A minibinder against Thalassospira FMN reductase

The starting design was a 70-residue minibinder, modelled with its first strand along a strand of its target, an FMN reductase from Thalassospira, and its helix against a neighbouring target helix. All structures here were computed, and each effect on binding was judged from the predicted interface rather than measured.

Target sequence: MMERLNLAIIYGSASKGRFCDTIVNWLVPIILEDGDFLIETIDPALIKHTPRSGRQNCPVTTQIRPAIAEADAYLIVTPEYNHSFTGELKLLIDSARDEWCRKPAGFVTYGGISGGLRAAEQLRNVFGELHVATIRETVSFANVWDCFGDDGRPYDNATARAAVQKQLADLKWWARALRDARLPLETLEHAPVAGTGPQQGIQGTLQNQFA

Starting binder: MRRILVTGRDGIYFVFEREDDDDGYVTVRGYRYDTDDDEYDFSNAETVRFPSDDDRAYAAFIYAYLERNR

Co-folded model of the target and the binder:
Amino acid sequence: MMERLNLAIIYGSASKGRFCDTIVNWLVPIILEDGDFLIETIDPALIKHTPRSGRQNCPVTTQIRPAIAEADAYLIVTPEYNHSFTGELKLLIDSARDEWCRKPAGFVTYGGISGGLRAAEQLRNVFGELHVATIRETVSFANVWDCFGDDGRPYDNATARAAVQKQLADLKWWARALRDARLPLETLEHAPVAGTGPQQGIQGTLQNQFA
Amino acid sequence: MRRILVTGRDGIYFVFEREDDDDGYVTVRGYRYDTDDDEYDFSNAETVRFPSDDDRAYAAFIYAYLERNR
């Protein structure tokens, strides 16, 4: 049964000390408890702009294109740099092409006063070119250093968790709709069962010489 | 197989590998990956099984493993 959705969570920064580590570590259990997603993480820090090092089979870095391809949905966790998203995130996005197509993406953004929302708006244009549907529900942490305690949780954890849950509900709707649209053979397999059919029979038969 | 990588200190990742078994259960293995050594570190590896639809058990395992292993 294909009832769960493959979600790729993408880190939007590769900087040491990046705050998206805290946010993603907080998000993962919440998303798992929601119950409808299987998670894989994609982290640009593991690329380090040194492709073709002598260890091309590093298990962590060889997952990027397949993980993008297998995903039913994306969640991008990103800061805002200079009114936009990070250069490292752009390099990651550019590492695939058709693998992105006809899938939804949501944003969890962070930053100073803007809460990272300008990065999300710039990303909507990028993903539009890639045929990705960016969803309306966005989670934003303005002045992010003031939002999280030493335990890695938001000070107002209940409100933040509710915002994520609302975003996940929206993301699921799009992900299911678009996955169904990409799987036309499965749609054909839902054609009515011929309980109105063969008797028989037959076996039945009629049929048996057909596949 | 699916992998979740959770970041720890610089250069350290905690890896959670999930494999669906053919009996309605999943096997999850948690371990450490050090990017400097480019090697898996299984010295604190843990393996658990639970029903494939028990996402609360998976989340609880991840959280508990991280608390024990930083």

On the binder's first strand, I4 lay against target V28 and I39, L5 made backbone hydrogen bonds to target Y11 and T41, and T7 hydrogen-bonded to target D21 and N25. From the binder's helix, Y58 and A59 met target L32, with A59 also touching P29. Binder D55, in a loop, formed a salt bridge with target R4.

1. The first round made the replacements I4M+L5E+R18M. Binder I4 had touched target V28 and I39, L5 had touched target V60, and binder R18, on the second strand, had lain against target L38 near the like charge of R4. The binder bearing them was predicted to underperform the starting design, which remained the running best. No reliable pose emerged. Putting a charge beside hydrophobic target V60 may have been costly, but the three replacements were not separated.

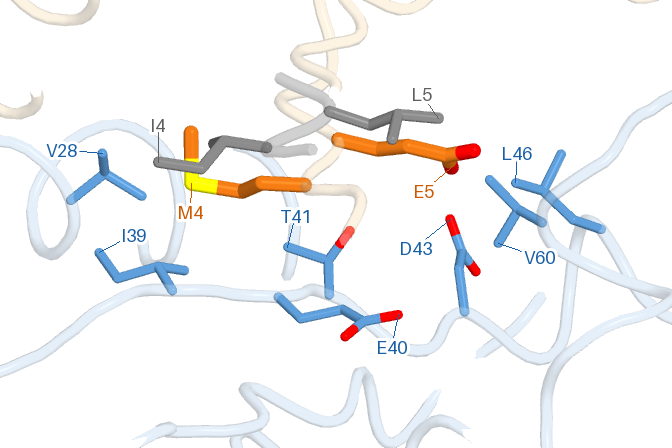
Binder L5E and I4M near target V28, I39, T41 and V60, with old side chains in gray, new ones in orange and target residues in blue. In every panel, a dashed line is a polar contact in that particular model; some don't hold up in repeat predictions, and the text doesn't count them.

2. V6L lengthened a first-strand side chain that had touched only target N25. Predicted affinity went up sharply, and the variant became the running best. Binder L6 reached target V24 and V28 as well as N25. Leucine's extra carbon probably let it cover a hydrophobic part of the target helix that valine fell short of.

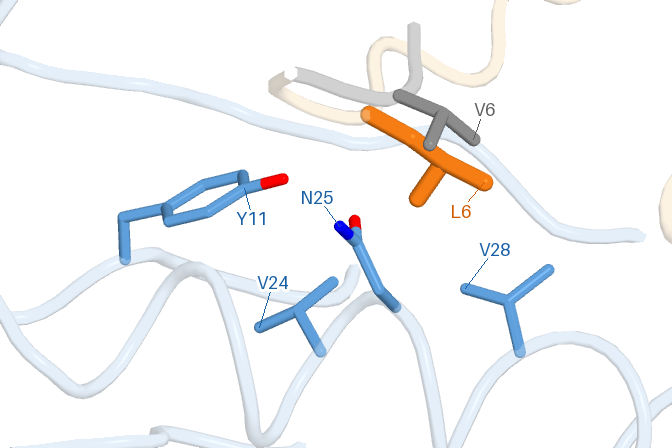
Binder V6L beside target Y11, V24, N25 and V28.

3. A45L+D55R changed two binder loop residues. A45 had no lasting target contact, while D55 had paired with target R4 and rested on G35. With these replacements the binder was modelled as binding more tightly, and both were carried forward. Binder R55 formed a salt bridge with target D36 and touched M1 and G35, whereas L45 still had no regular partner. Arginine plausibly suited the acidic target stretch of E33, D34 and D36, although this round alone could not assign the gain.

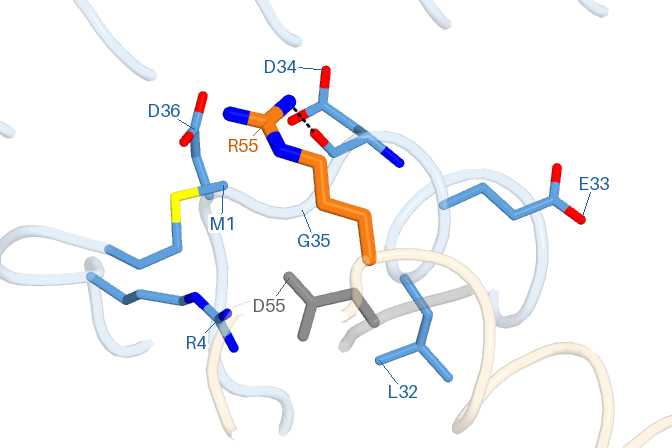
Binder D55R with target M1, R4 and the stretch from L32 to D36.

4. T7I+S52Y replaced two small polar residues. On the first strand, binder T7 had hydrogen-bonded to target D21 and, through its backbone, to N25; loop residue S52 had made a backbone hydrogen bond to target R4. The prediction flagged a possible affinity loss, and the running best stood. The pose shifted, bringing I7 onto target V28 and taking binder I4 off it, while Y52 kept the backbone bond and leaned on target R4. Isoleucine's side chain cannot hydrogen-bond to an aspartate, a likely cost, though the tyrosine may have contributed.

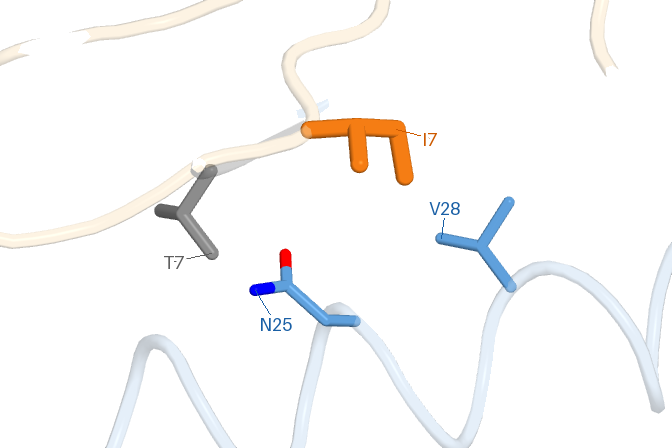
Binder T7I near target N25 and V28, with the old binder laid onto the new pose.

5. R55A shortened the loop arginine that had paired with target D36 and touched M1 and G35. By the prediction, this likely made a far looser binder than the running best, so R55 stayed. A55 only grazed target L32, E33 and G35, and binder Y13 lost its hydrogen bonds to target R18 and D43. This single replacement suggested that the arginine's reach and charge mattered at that acidic edge.

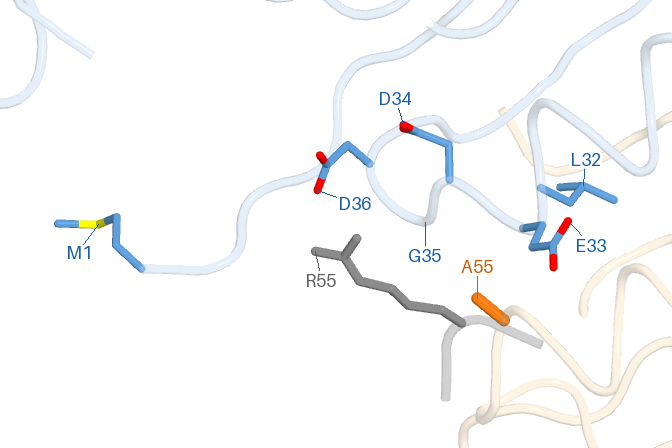
Binder R55A with target M1, L32, E33, G35 and D36.

6. T7N+D38L+L66M altered the binder's first strand, fourth strand and helix. T7 had bonded to target D21 and N25, while D38 and L66 had no consistent target partners. The binder bearing all three outperformed the running best in the prediction and took its place. N7 kept both hydrogen bonds, L38 brushed the target loop from H49 to R52, and M66 brushed target N25. Binder Y33 gained a hydrogen bond and packing with target H49, while R55 lost its contact with target M1 and its salt bridge to D36. A better fit around H49 may have helped, but no one replacement could be credited.

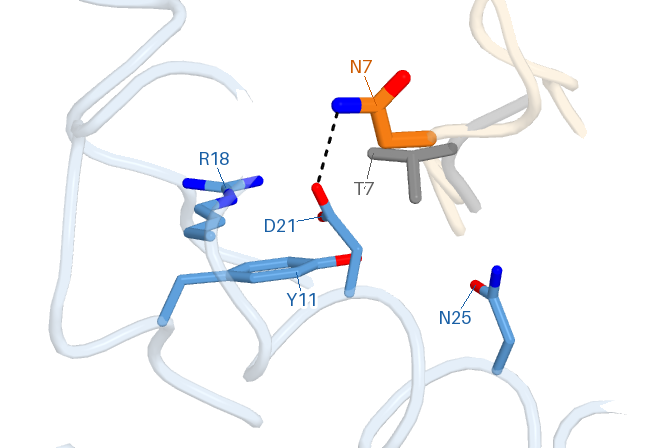
Binder T7N among target Y11, R18, D21 and N25.

7. R18K+L38F changed the second and fourth strands. Binder R18 had rested on target L38 near R4, and binder L38 had skimmed the target loop from H49 to R52. Predicted affinity went down sharply, and neither replacement was kept. K18 lost the contact with target L38 yet stayed near the positive charge of R4. F38 settled against target H49 and made a backbone hydrogen bond with R52. Lysine may have given up packing without relieving repulsion, but the contacts did not clearly explain so large a drop.

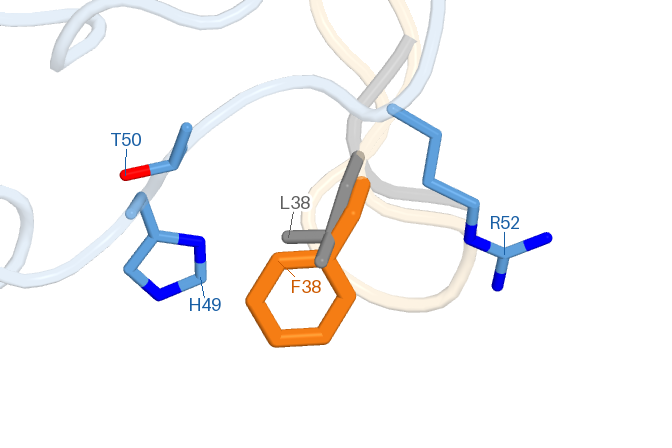
Binder L38F beside target H49, T50 and R52.

8. S52Q replaced the loop serine whose backbone had bonded to target R4. The variant was modelled as binding about as tightly as the running best, which kept its serine. Q52 made the same backbone bond, an interaction that presumably depended little on the side chain. Binder R55 regained its salt bridge with target D36, to no evident benefit.

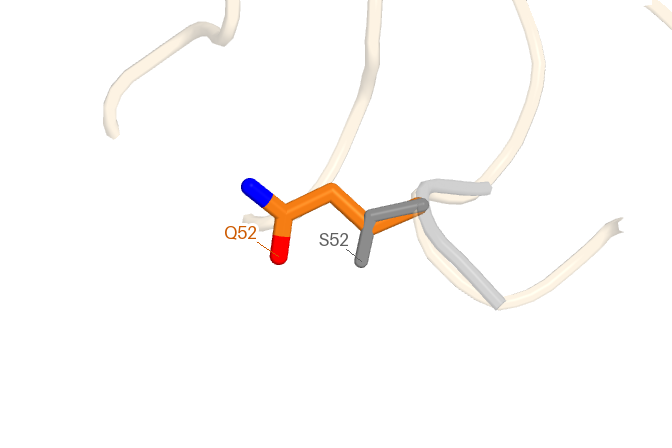
Binder S52Q, with no target residue close enough to be drawn.

9. L5Y+Y58T altered the first strand and the helix. Binder L5 had touched target V60 and made backbone bonds to Y11 and T41, and Y58 had lain against target L32. The prediction flagged a possible large affinity loss, and the pair was dropped. The binder took a different pose, with Y5 on target V28, I39 and T41 and its backbone paired with I39; T58 had no stable contact. Tyrosine may have been too bulky for the original strand alignment, and threonine too short to reach L32.

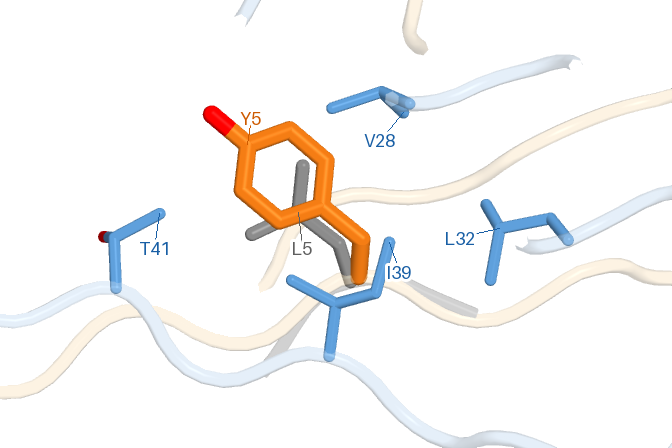
Binder L5Y near target V28, L32, I39 and T41, with the old binder laid onto the new pose.

10. I4K+L5F replaced neighbours on the first strand. Binder I4 had sat against target V28, L32 and I39, and L5 against target V60. The pair likely made a much looser binder, as computed, and the running best was unchanged. In a shifted pose, K4 lay against target E40, F5 took over target V28 and I39, and binder Y33 lost target H49. The strand probably slipped to keep lysine out of the hydrophobic patch and put the aromatic ring there instead.

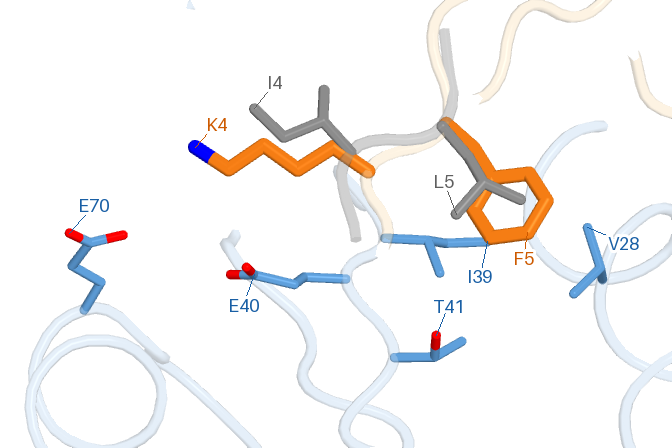
Binder I4K and L5F near target V28, I39, E40 and T41, with the old binder laid onto the new pose.

11. N7P put proline at the first-strand position that had hydrogen-bonded to target D21 and N25. The binder bearing it was predicted to underperform the running best by a wide margin, so N7 stayed. The variant could not be placed on the target with confidence. Proline has neither a backbone NH nor a polar side chain, so it probably gave up those bonds and may also have distorted the strand.

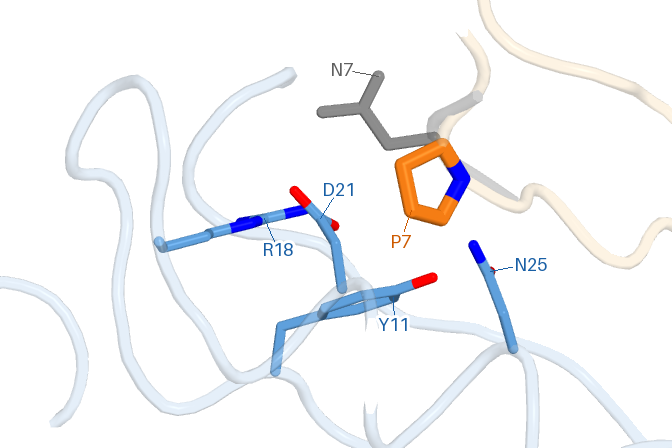
Binder N7P near target Y11, R18, D21 and N25, with the variant laid onto the earlier design's pose.

12. R2T+L6Y+T35S changed two first-strand residues and a loop residue. Binder R2 had bonded to target N6 and touched L38, L6 had rested on target V28, and T35 on target H49. Predicted affinity fell steeply, and none was carried forward. T2 made only glancing contact with target L38 to E40, as did S35 with target L46 and K48. Y6 lay on target N25 and V28, and binder N7 lost its backbone bond to N25. Crowding by the tyrosine and the loss of the arginine's contacts were both plausible causes.

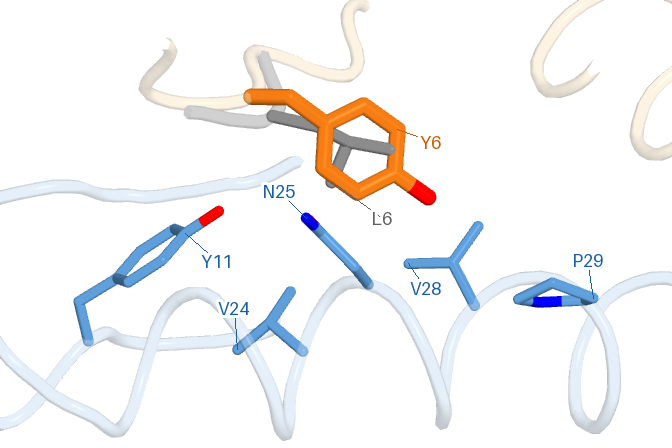
Binder L6Y beside target Y11, V24, N25, V28 and P29.

13. L5Y+N7P combined two first-strand replacements. Binder L5 had engaged target Y11, T41 and V60, and N7 had engaged target D21 and N25. This binder was modelled as binding far more loosely, and the running best stood. In a different pose, Y5 sat on target V28, L32 and I39, and P7 made no lasting contact. As in rounds 9 and 10, an aromatic residue at position 5 occupied the patch that binder I4 had held, suggesting that it encouraged another alignment, although it was never tried alone.

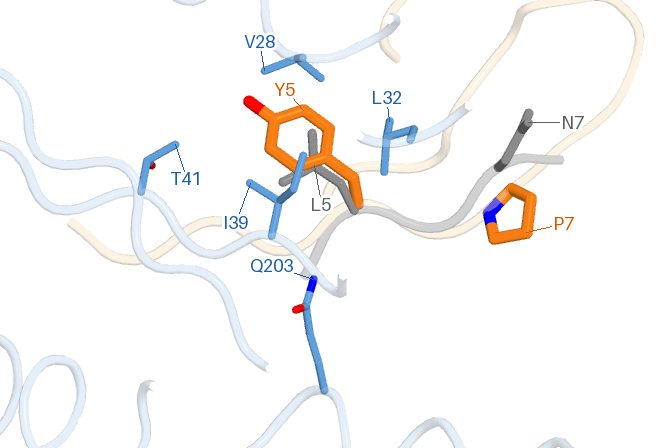
Binder L5Y and N7P with target V28, L32, I39 and T41, the old binder laid onto the new pose.

14. A59E replaced a helix alanine that had sat against target P29 and E33. The computation flagged a possible large loss of affinity, and alanine was retained. The binder adopted another pose in which E59 had no regular target partner. Glutamate was probably too large for the close approach of the two helices, and its charge would have faced that of target E33.

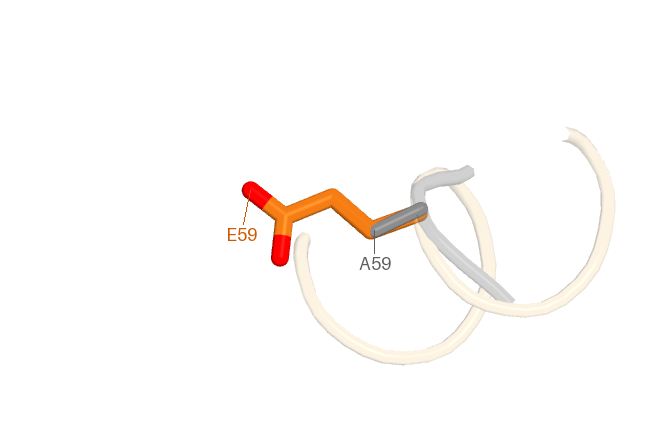
Binder A59E, with the old binder laid onto the new pose and no target residue close enough to be drawn.

15. I62H changed a helix residue that had lightly touched target V28 and L32. By the prediction, it likely made the binder neither tighter nor looser, and it was not adopted. H62 packed against target V28, P29 and L32, but binder Y33 and T35 lost their contacts with target H49. The local gain may have been offset by those losses.

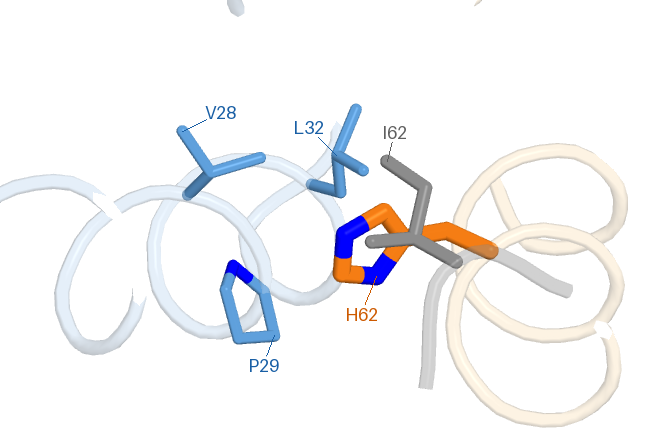
Binder I62H beside target V28, P29 and L32.

16. G8S+T35R+R55L altered the first strand and two loop positions. Binder G8 had no persistent contact, T35 had touched target H49, and R55 had rested on target G35 while bonding to the backbone of E33 and D34. The binder bearing these replacements was predicted to fall far short of the running best and was set aside. No trustworthy pose was available to explain the result. Removing R55 may have hurt as it did in round 5, but the other replacements could also have contributed.

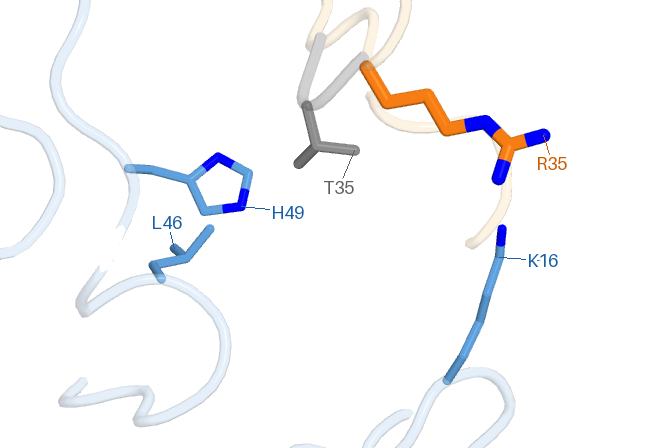
Binder T35R near target K16, L46 and H49, with the variant laid onto the earlier design's pose.

The best design overall came from round 6 and carried V6L+T7N+D38L+A45L+D55R+L66M. It was predicted to bind far better than the start, with a confidently modelled interface.

Final binder: MRRILLNGRDGIYFVFEREDDDDGYVTVRGYRYDTDDLEYDFSNLETVRFPSDDRRAYAAFIYAYMERNR

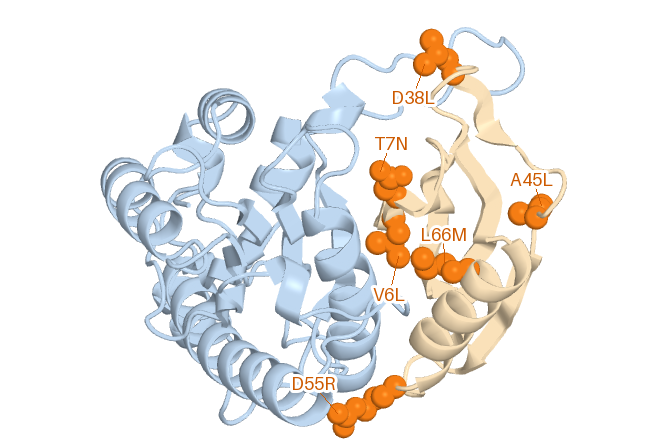
The whole final complex, with the target in pale blue, the binder in pale orange and the side chains that differ from the start as orange spheres.

The predictions favored a binder whose first strand paired with the target around T41, held by the backbones of binder R3 and L5. Along that strand they favored aliphatic side chains: isoleucine at position 4 for target V28, L32 and I39, leucine at 5 for target V60, and leucine at 6 for target V28, the one gain traced to a single replacement. Position 7 was best served by a small hydrogen-bonding residue, asparagine or threonine, facing target D21 and N25.

Around the strand, they favored arginine at binder position 55 for the target's acidic E33 to D36 stretch, and a small residue at 59 against target P29 and E33. The best design also kept binder R2 and R18 on target L38, and binder Y13, Y33 and Y58 on target D43, H49 and L32 respectively. Glutamine at 52 and histidine at 62 were tolerated without predicted gain.

The clearest things to avoid in the binder were proline at 7, alanine at 55 and glutamate at 59, each of which alone brought a large predicted loss. Charged residues at 4 or 5, aromatic rings at 5 or 6 and isoleucine at 7 were also disfavored, though only in combination with other replacements.